The target is a bacterial YkgJ family cysteine cluster protein.

Target sequence: MKELKSTDIFECTMCGKCCQGYGGTYVTETDIQAIAEFIGKSPETVRAEYCQLSGGKPVLAQGEDGKCVFFTNKCSIHPVKPKMCRKWPFLEAVIKDEKNWERMASCCPGCKTDVPIEHVKAVIQALLNGEIKDEG

Starting nanobody, numbered sequentially along the chain: QVQLVESGGGLVQPGGSLRLSCAASGFTISDRVASWVRQAPGEGFEWVSSIARSGRVYDGDSAKGRFTTSRDDAKNTLYLQMSNLQPEDTGVYYCATYLFYPLGRVESSWGQGTQVTVSS

This is the structural model for those sequences.
């Protein structure tokens, strides 16, 4: 019997499609600290120069193309990407309505569609419960 | 001008080892974040590892336990020491660097890649 792994259902292809869209990528203080250390700037500089406000909360800034400031050809901060980015595509919404997996896969090439939906839900549930870690 | 040149790829048997190099010119490599990224035939890109400006290394799942990323500041060169190579590691390996400018501008530079082939 094979153990559940996040890579059973998802592998990010660094395509950048999730690096754009309405509302932006929310960042926590922990995210800001990790990014700051990674890129060699102060947290204050990250907030001032790489973030903007959405509804009074910090989100990663977007360039003129509507994509995240850290997406050039690939994500330049991949190892320290924010919690919100790490949660994709492991969303509780898939457990609530399994059709959401197909909807997400239609725009995210990293979502595997040749896996039984029951396995997809099991992996997501295990990740949400903290029983396994996101590997990718 | 800014240039990155990967080398050290080649044909190796399963279980073998290779050391990839990425020589930087036109800038100081320790002033930038650097990454190894690979692409298998017919596949998308896979992040292998990164080294922060501080020298702290971040490994992807494929690298953990088998690959070691390092930077030699005196030689201005990034390295990827690969061990216990398997056919799944076959692909083109690129180094990429990122410079983070004021006002949210990020500049990337990529090498042309070096081929790694693992087969018997």
């Amino acid at each position: 019997m094979k153990e559940l792994k996040s890579t059973d259902i998802f592998e990010c292809t660094m395509c950048g499609k999730c690096c754009q869209g309405y509302g932006g990528t929310y960042v926590t203080e922990t995210d800001i600290q990790a990014i700051a250390e990674f890129i060699g700037k102060s947290p204050e500089t990250v907030r001032a120069e790489y973030c903007q406000l959405s509804g009074g909360k910090p989100v990663l800034a977007q360039g003129e193309d509507g994509k995240c400031v850290f997406f050039t050809n690939k994500c330049s901060i991949h190892p320290v990407k924010p919690k919100m980015c790490r949660k994709w595509p492991f969303l509780e919404a898939v457990i609530k309505d399994e059709k959401n997996w197909e909807r997400m896969a239609s725009c995210c090439p990293g979502c595997k569609t040749d896996v039984p939906i029951e396995h997809v839900k099991a992996v997501i549930q295990a990740l949400l419960n903290g029983e396994i870690k996101d590997e990718g | 001008q800014v240039q990155l040149v990967e080398s050290g790829g080649g044909l190796v048997q399963p279980g073998g080892s290779l050391r990839l190099s990425c020589a930087a010119s036109g800038f100081t490599i320790s002033d930038r974040v650097a990454s190894w990224v690979r692409q298998a035939p017919g596949e998308g890109f896979e992040w292998v590892s990164s080294i922060a400006r501080s020298g702290r290394v971040y490994d992807g799942d494929s690298a953990k336990g088998r690959f070691t990323t390092s930077r030699d500041d005196a030689k201005n060169t990034l390295y990827l020491q690969m061990s216990n190579l398997q056919p799944e590691d076959t692909g083109v390996y690129y180094c990429a660097t990122y410079l983070f400018y004021p006002l949210g501008r990020v500049e990337s530079s990529w090498g042309q890649g070096t081929q790694v082939t693992v087969s018997s």

Every structure and binding outcome described here was computed, and none was measured.

The binder mutations V33I, S50M and Y101F together were predicted to reduce affinity relative to the starting sequence. V33 in CDR1 and S50 in CDR2 had rested against the target's helical F38, and the backbone of Y101 in CDR3 had hydrogen-bonded to the target's Y50. The variant could not be placed reliably. Larger side chains may have crowded F38, though no single mutation could be blamed.

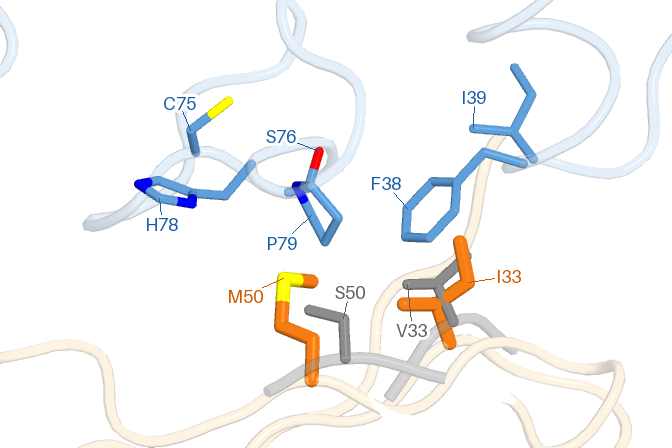
S50M and V33I near the target's F38, I39 and P79, with old side chains gray, new ones orange and target residues blue. These views use one predicted model apiece and draw its polar contacts as dashes; the description keeps to bonds found in a majority of the models.

The G104T variant's modelled binding underperformed the parent sequence, the best design so far. G104 in CDR3 had made a backbone-to-backbone hydrogen bond with the target's E49, and the variant's position was uncertain. Glycine allows close approaches and backbone angles that a branched residue may not.

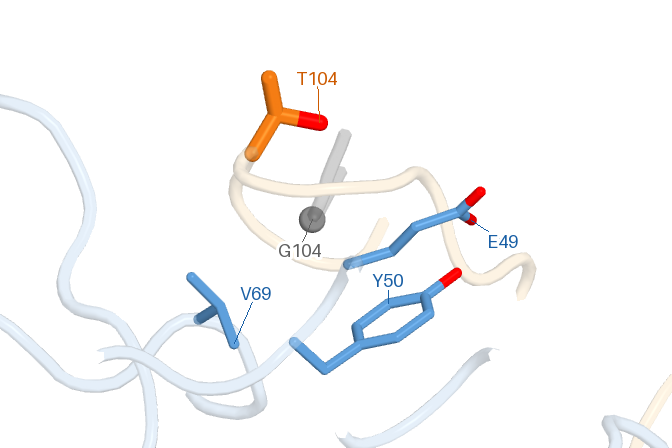
G104T near the target's E49, Y50 and V69.

V106M was likely detrimental to binding, relative to the parent sequence. V106 in CDR3 had lain against the target's loop residues V69, F70 and T72. No dependable complex emerged with methionine, whose long, flexible chain may have suited this patch less than compact valine.

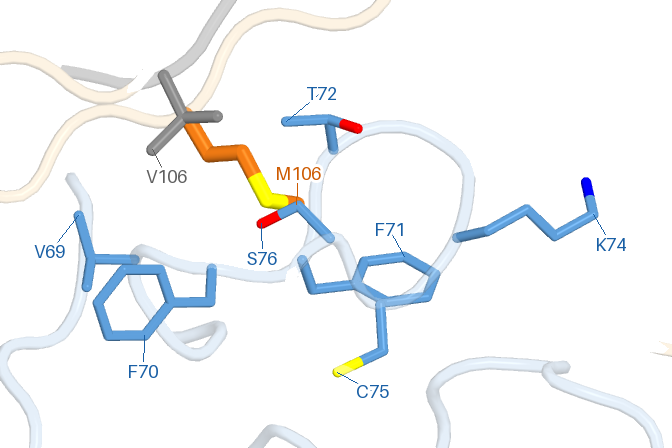
V106M, overlaid on the parent's pose, near the target's V69, F70 and T72.

Per the model, binding after R56Y, L103I and S108R fell below that of the parent sequence. R56 in CDR2 had formed a salt bridge with the target's E37. In CDR3, the L103 backbone had hydrogen-bonded to the target's E49, and S108 to its T72. Tyrosine removed a charge and arginine replaced a short polar group, but without a trustworthy structure the cause stayed open.

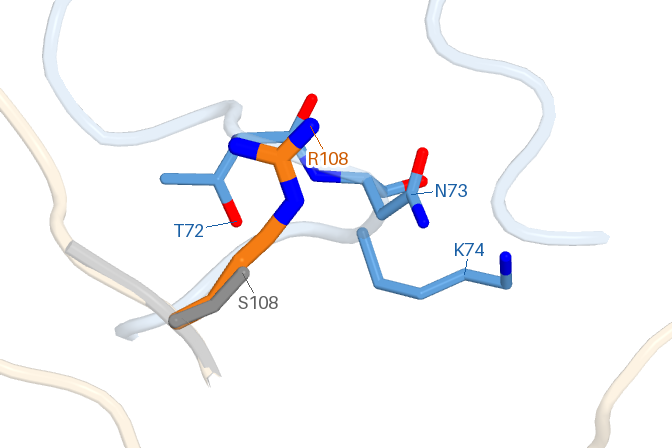
S108R, overlaid on the parent's pose, near the target's T72, N73 and K74.

The V33P variant's computed affinity was higher than that of the parent sequence. Proline kept valine's contact with the target's F38, while the binder's R53 gained a backbone-to-backbone hydrogen bond with F38 and a contact with the target's G40. Proline restricts its own backbone, which may have helped settle neighboring CDR2 against the target. V33P was carried forward.

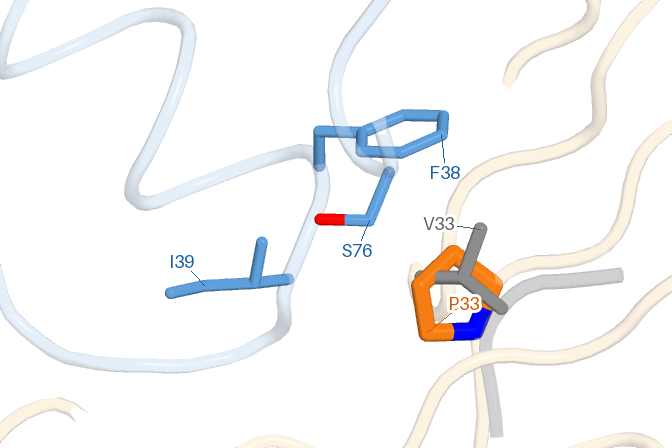
V33P near the target's F38, I39 and S76.

R53H with Y101L was predicted to enhance affinity over the parent sequence. Histidine kept the backbone bond to the target's F38 and the packing against G40, lost arginine's hydrogen bond to G40, and added contact with I39. L101 retained the backbone bond to the target's Y50, although the binder's F100 lost its own. The binder's S54 now hydrogen-bonded to the target's E37, while R56 lost its salt bridge there, suggesting that this charge pair was dispensable. Both mutations were kept.

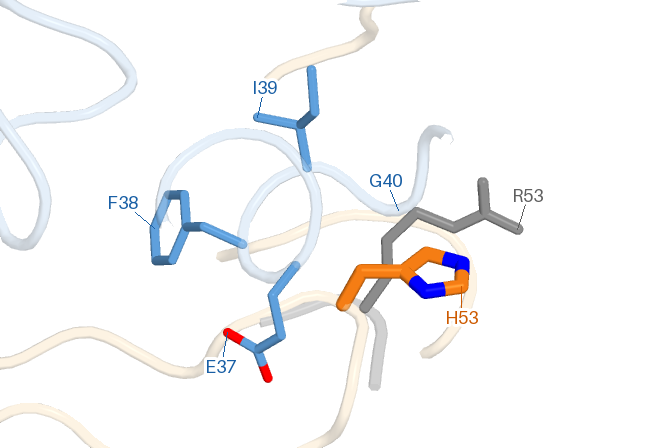
R53H near the target's E37, F38, I39 and G40.

The variant with Y98L, V106I and S108A fell far short of the parent sequence in predicted binding. In CDR3, Y98 had touched the target's S76, V106 its F70 and T72, and S108 had hydrogen-bonded to T72. No clear binding arrangement survived. Removing two hydroxyls beside a partly polar loop may have been costly, as may the extra bulk of isoleucine.

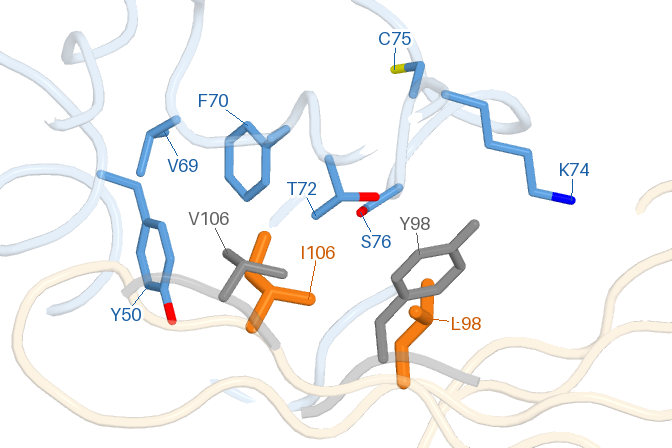
V106I and Y98L near the target's F70, T72 and S76.

L101Y was likely detrimental to binding, compared with the parent sequence. Both residues made the same backbone hydrogen bond to the target's Y50, so the contacts did not explain the difference. This reversal did show that the model preferred leucine here once H53 was present.

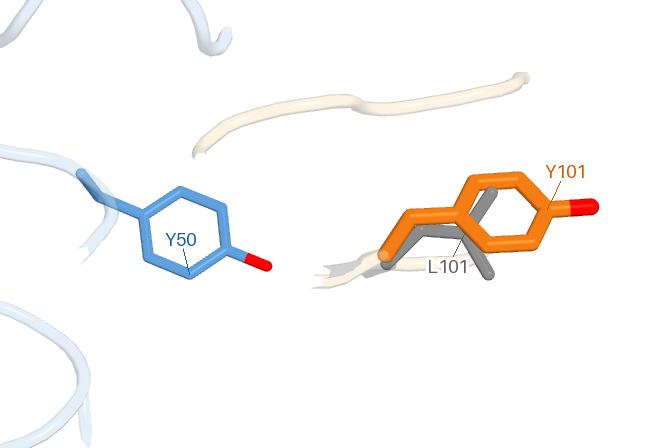
L101Y beside the target's Y50.

Modelled binding after P33L, F100V and V106R dropped far below that of the parent sequence. P33 had met the target's F38, and V106 its F70 and T72. The F100 ring in CDR3 had nestled among the target's I39, Y50, F70, S76 and I77, with its backbone bonded to K41. The variant found no convincing placement. Valine probably could not fill the ring's space, though the other mutations may also have contributed.

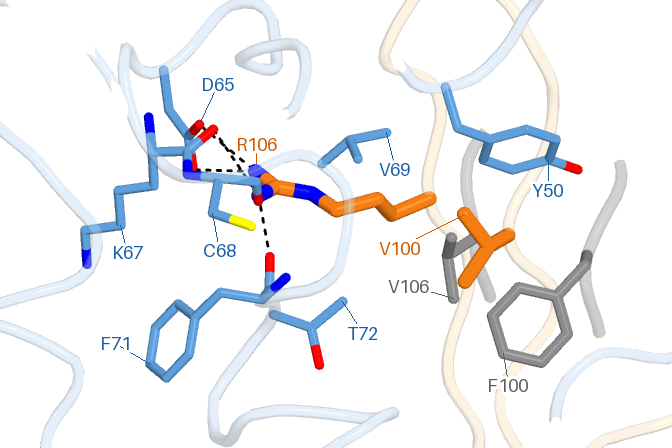
V106R and F100V near the target's Y50, V69 and T72.

With Y58K and G104L, computed affinity was much lower than that of the parent sequence. Y58 in CDR2 had hydrogen-bonded to the target's E37 and covered its F38, P79 and V80, a nonpolar surface better suited to a ring than to charged lysine. Leucine added bulk where G104 had met the target's E49. Either could explain why the complex was left unresolved.

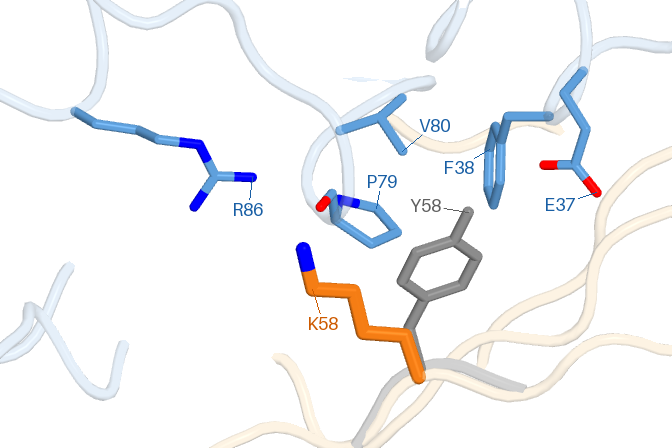
Y58K, overlaid on the parent's pose, near the target's E37, F38, P79 and V80.

Y98A with G104V was predicted to reduce affinity sharply relative to the parent sequence. Alanine removed the ring that had touched the target's S76, and valine put a branched side chain at the backbone contact with its E49. The model could not dock this variant with confidence, and the two effects could not be separated.

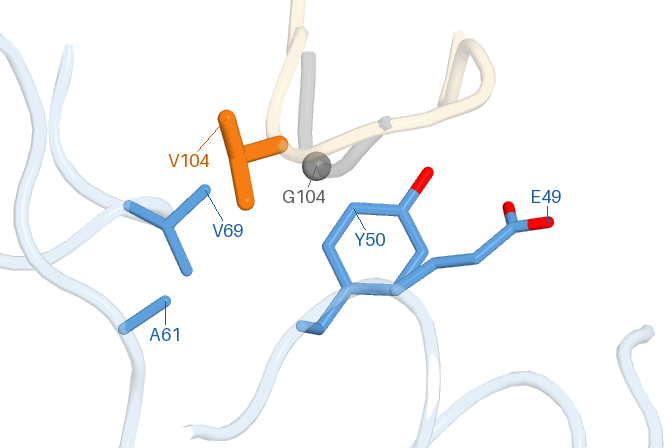
G104V near the target's E49, Y50, A61 and V69.

The S54A and Y98G variant's predicted binding greatly underperformed the parent sequence. Alanine lacked the hydroxyl that had bonded to the target's E37, and glycine left no side chain to meet its S76. Glycine may also have loosened CDR3, though no reliable structure was available to check.

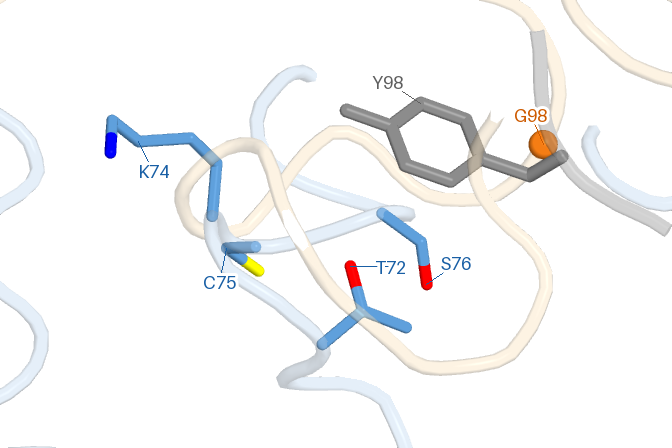
Y98G, overlaid on the parent's pose, near the target's K74, C75 and S76.

S54W with L103Y was likely very detrimental to binding, relative to the parent sequence. S54 had hydrogen-bonded to the target's E37, and the L103 backbone to its E49. The variant's orientation was uncertain. Bulky tryptophan may have been a poor substitute for a small hydroxyl beside a glutamate, but it was not tested alone.

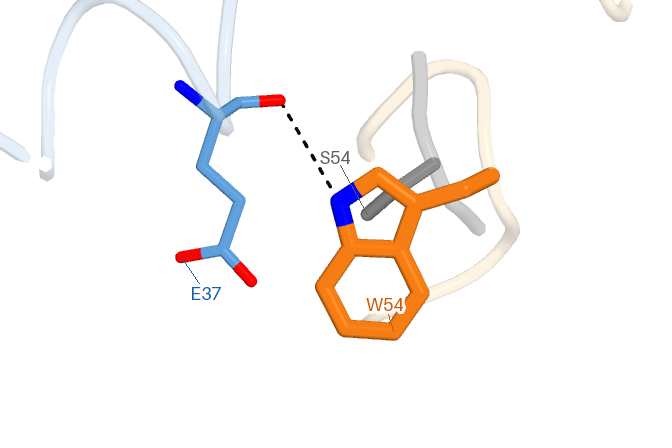
S54W beside the target's E37.

Per the model, binding after P33S and S50P moved steeply downward from the parent sequence. Both original residues had touched the target's F38, and S50 also its P79. No credible complex formed. Serine gave up the rigidity at position 33, while proline, lacking a backbone NH, may have disturbed the strand leading into CDR2.

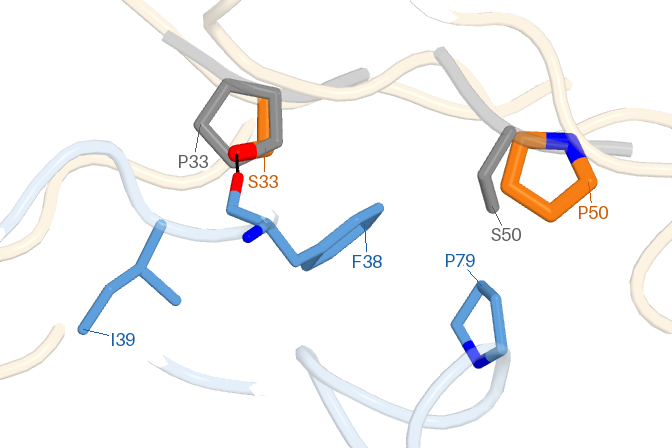
P33S and S50P near the target's F38, I39 and P79.

The G104K and V106K variant's expected affinity was far lower than that of the parent sequence, and its placement was doubtful. G104 had bonded to the target's E49 through backbone atoms, so an opposite charge offered no assured gain. Lysine also seemed a poor match for V106's contact with the target's F70 and T72.

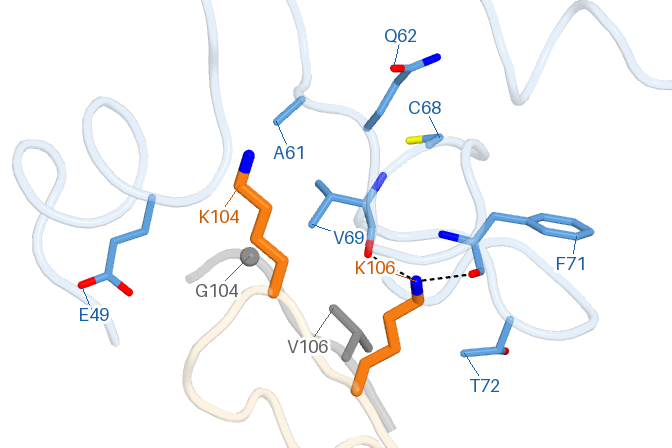
V106K and G104K near the target's E49, V69 and T72.

L103H was predicted to leave affinity about level with the parent sequence. Histidine made the same backbone hydrogen bond to the target's E49 as leucine, which probably explained why the swap mattered little. The parent sequence retained L103.

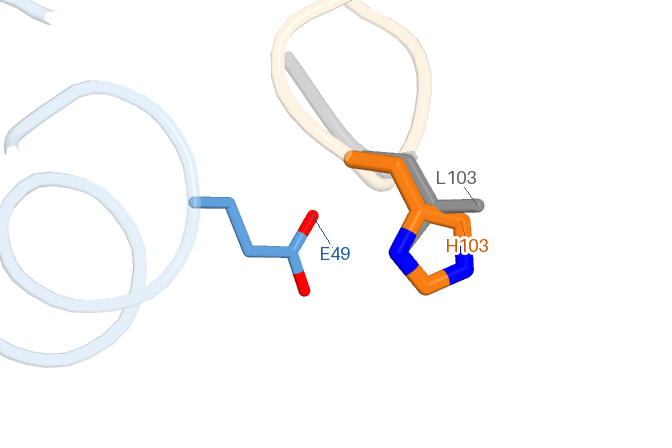
L103H beside the target's E49.

The G104I variant's modelled binding fell far behind the parent sequence. Isoleucine reached the target's A61 and V69, but binder positions 103 and 104 both lost their hydrogen bonds to its E49. The framework residues F45 and W47 also lost contact with the target's M14. The new packing apparently came at the price of shifting the binder, consistent with the poor predictions for every other replacement of this glycine.

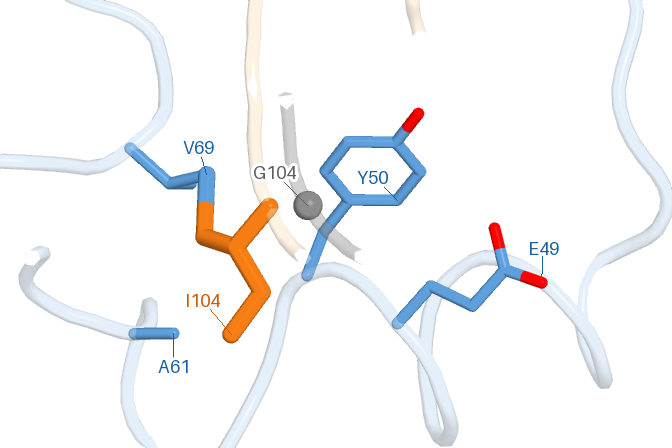
G104I near the target's E49, Y50, A61 and V69.

Together, Y98H, F100Y and L103R were likely beneficial for binding, relative to the parent sequence. H98 still touched the target's S76. Y100 kept the contacts with the target's I39, F70, S76 and K41, gave up those with Y50 and I77, and added a hydrogen bond to the S76 backbone. R103 kept the backbone bond to the target's E49 without forming a salt bridge. The tyrosine hydroxyl was a plausible source of the gain, though no variant isolated it. All three mutations were kept.

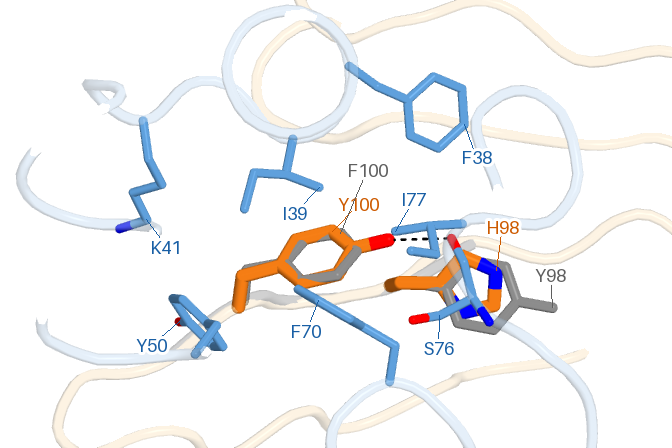
F100Y and Y98H near the target's I39, K41, F70 and S76.

The best design overall carried V33P, R53H, Y98H, F100Y, Y101L and L103R. It was predicted to bind far better than the starting nanobody, with moderate confidence in the modelled interface.

Final sequence: QVQLVESGGGLVQPGGSLRLSCAASGFTISDRPASWVRQAPGEGFEWVSSIAHSGRVYDGDSAKGRFTTSRDDAKNTLYLQMSNLQPEDTGVYYCATHLYLPRGRVESSWGQGTQVTVSS

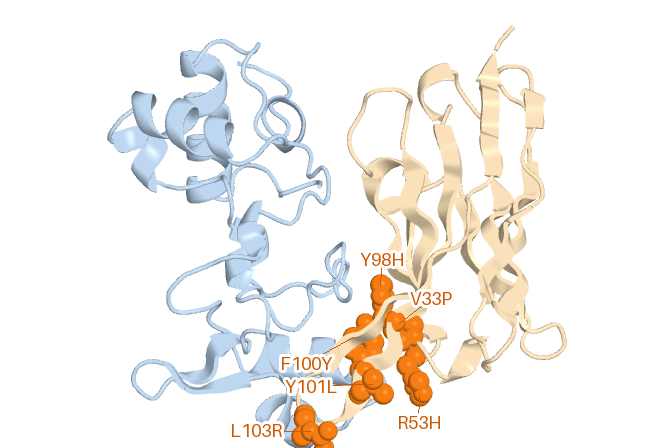
The final complex, with the target pale blue, the binder pale orange and side chains that differ from the start as orange spheres.

Against this target, the predictions favor surrounding its F38 with compact binder residues at 33, 50 and 52, notably proline at 33, plus a ring at 58. Nearby, the binder's H53 follows the target's F38 to G40, and S54 offers a small hydrogen-bond donor to its E37. In CDR3, the predictions favor rings at 98 and 100 by the target's S76, leucine over tyrosine at 101, valine at 106 against its F70 and T72, and serine at 108 to bond with T72. Glycine at 104 preserves the backbone contact with the target's E49, whereas 103 accommodates leucine, histidine or arginine. The framework's F45, W47 and W110, never varied, supply aromatic packing across the target's M14, K74, H78 and P79.

The predictions argue most clearly against adding a side chain at binder position 104 or lengthening the one at 106. They also discourage removing the rings at 58, 98 and 100 or the hydroxyls at 54 and 108, although that evidence comes only from combined mutations.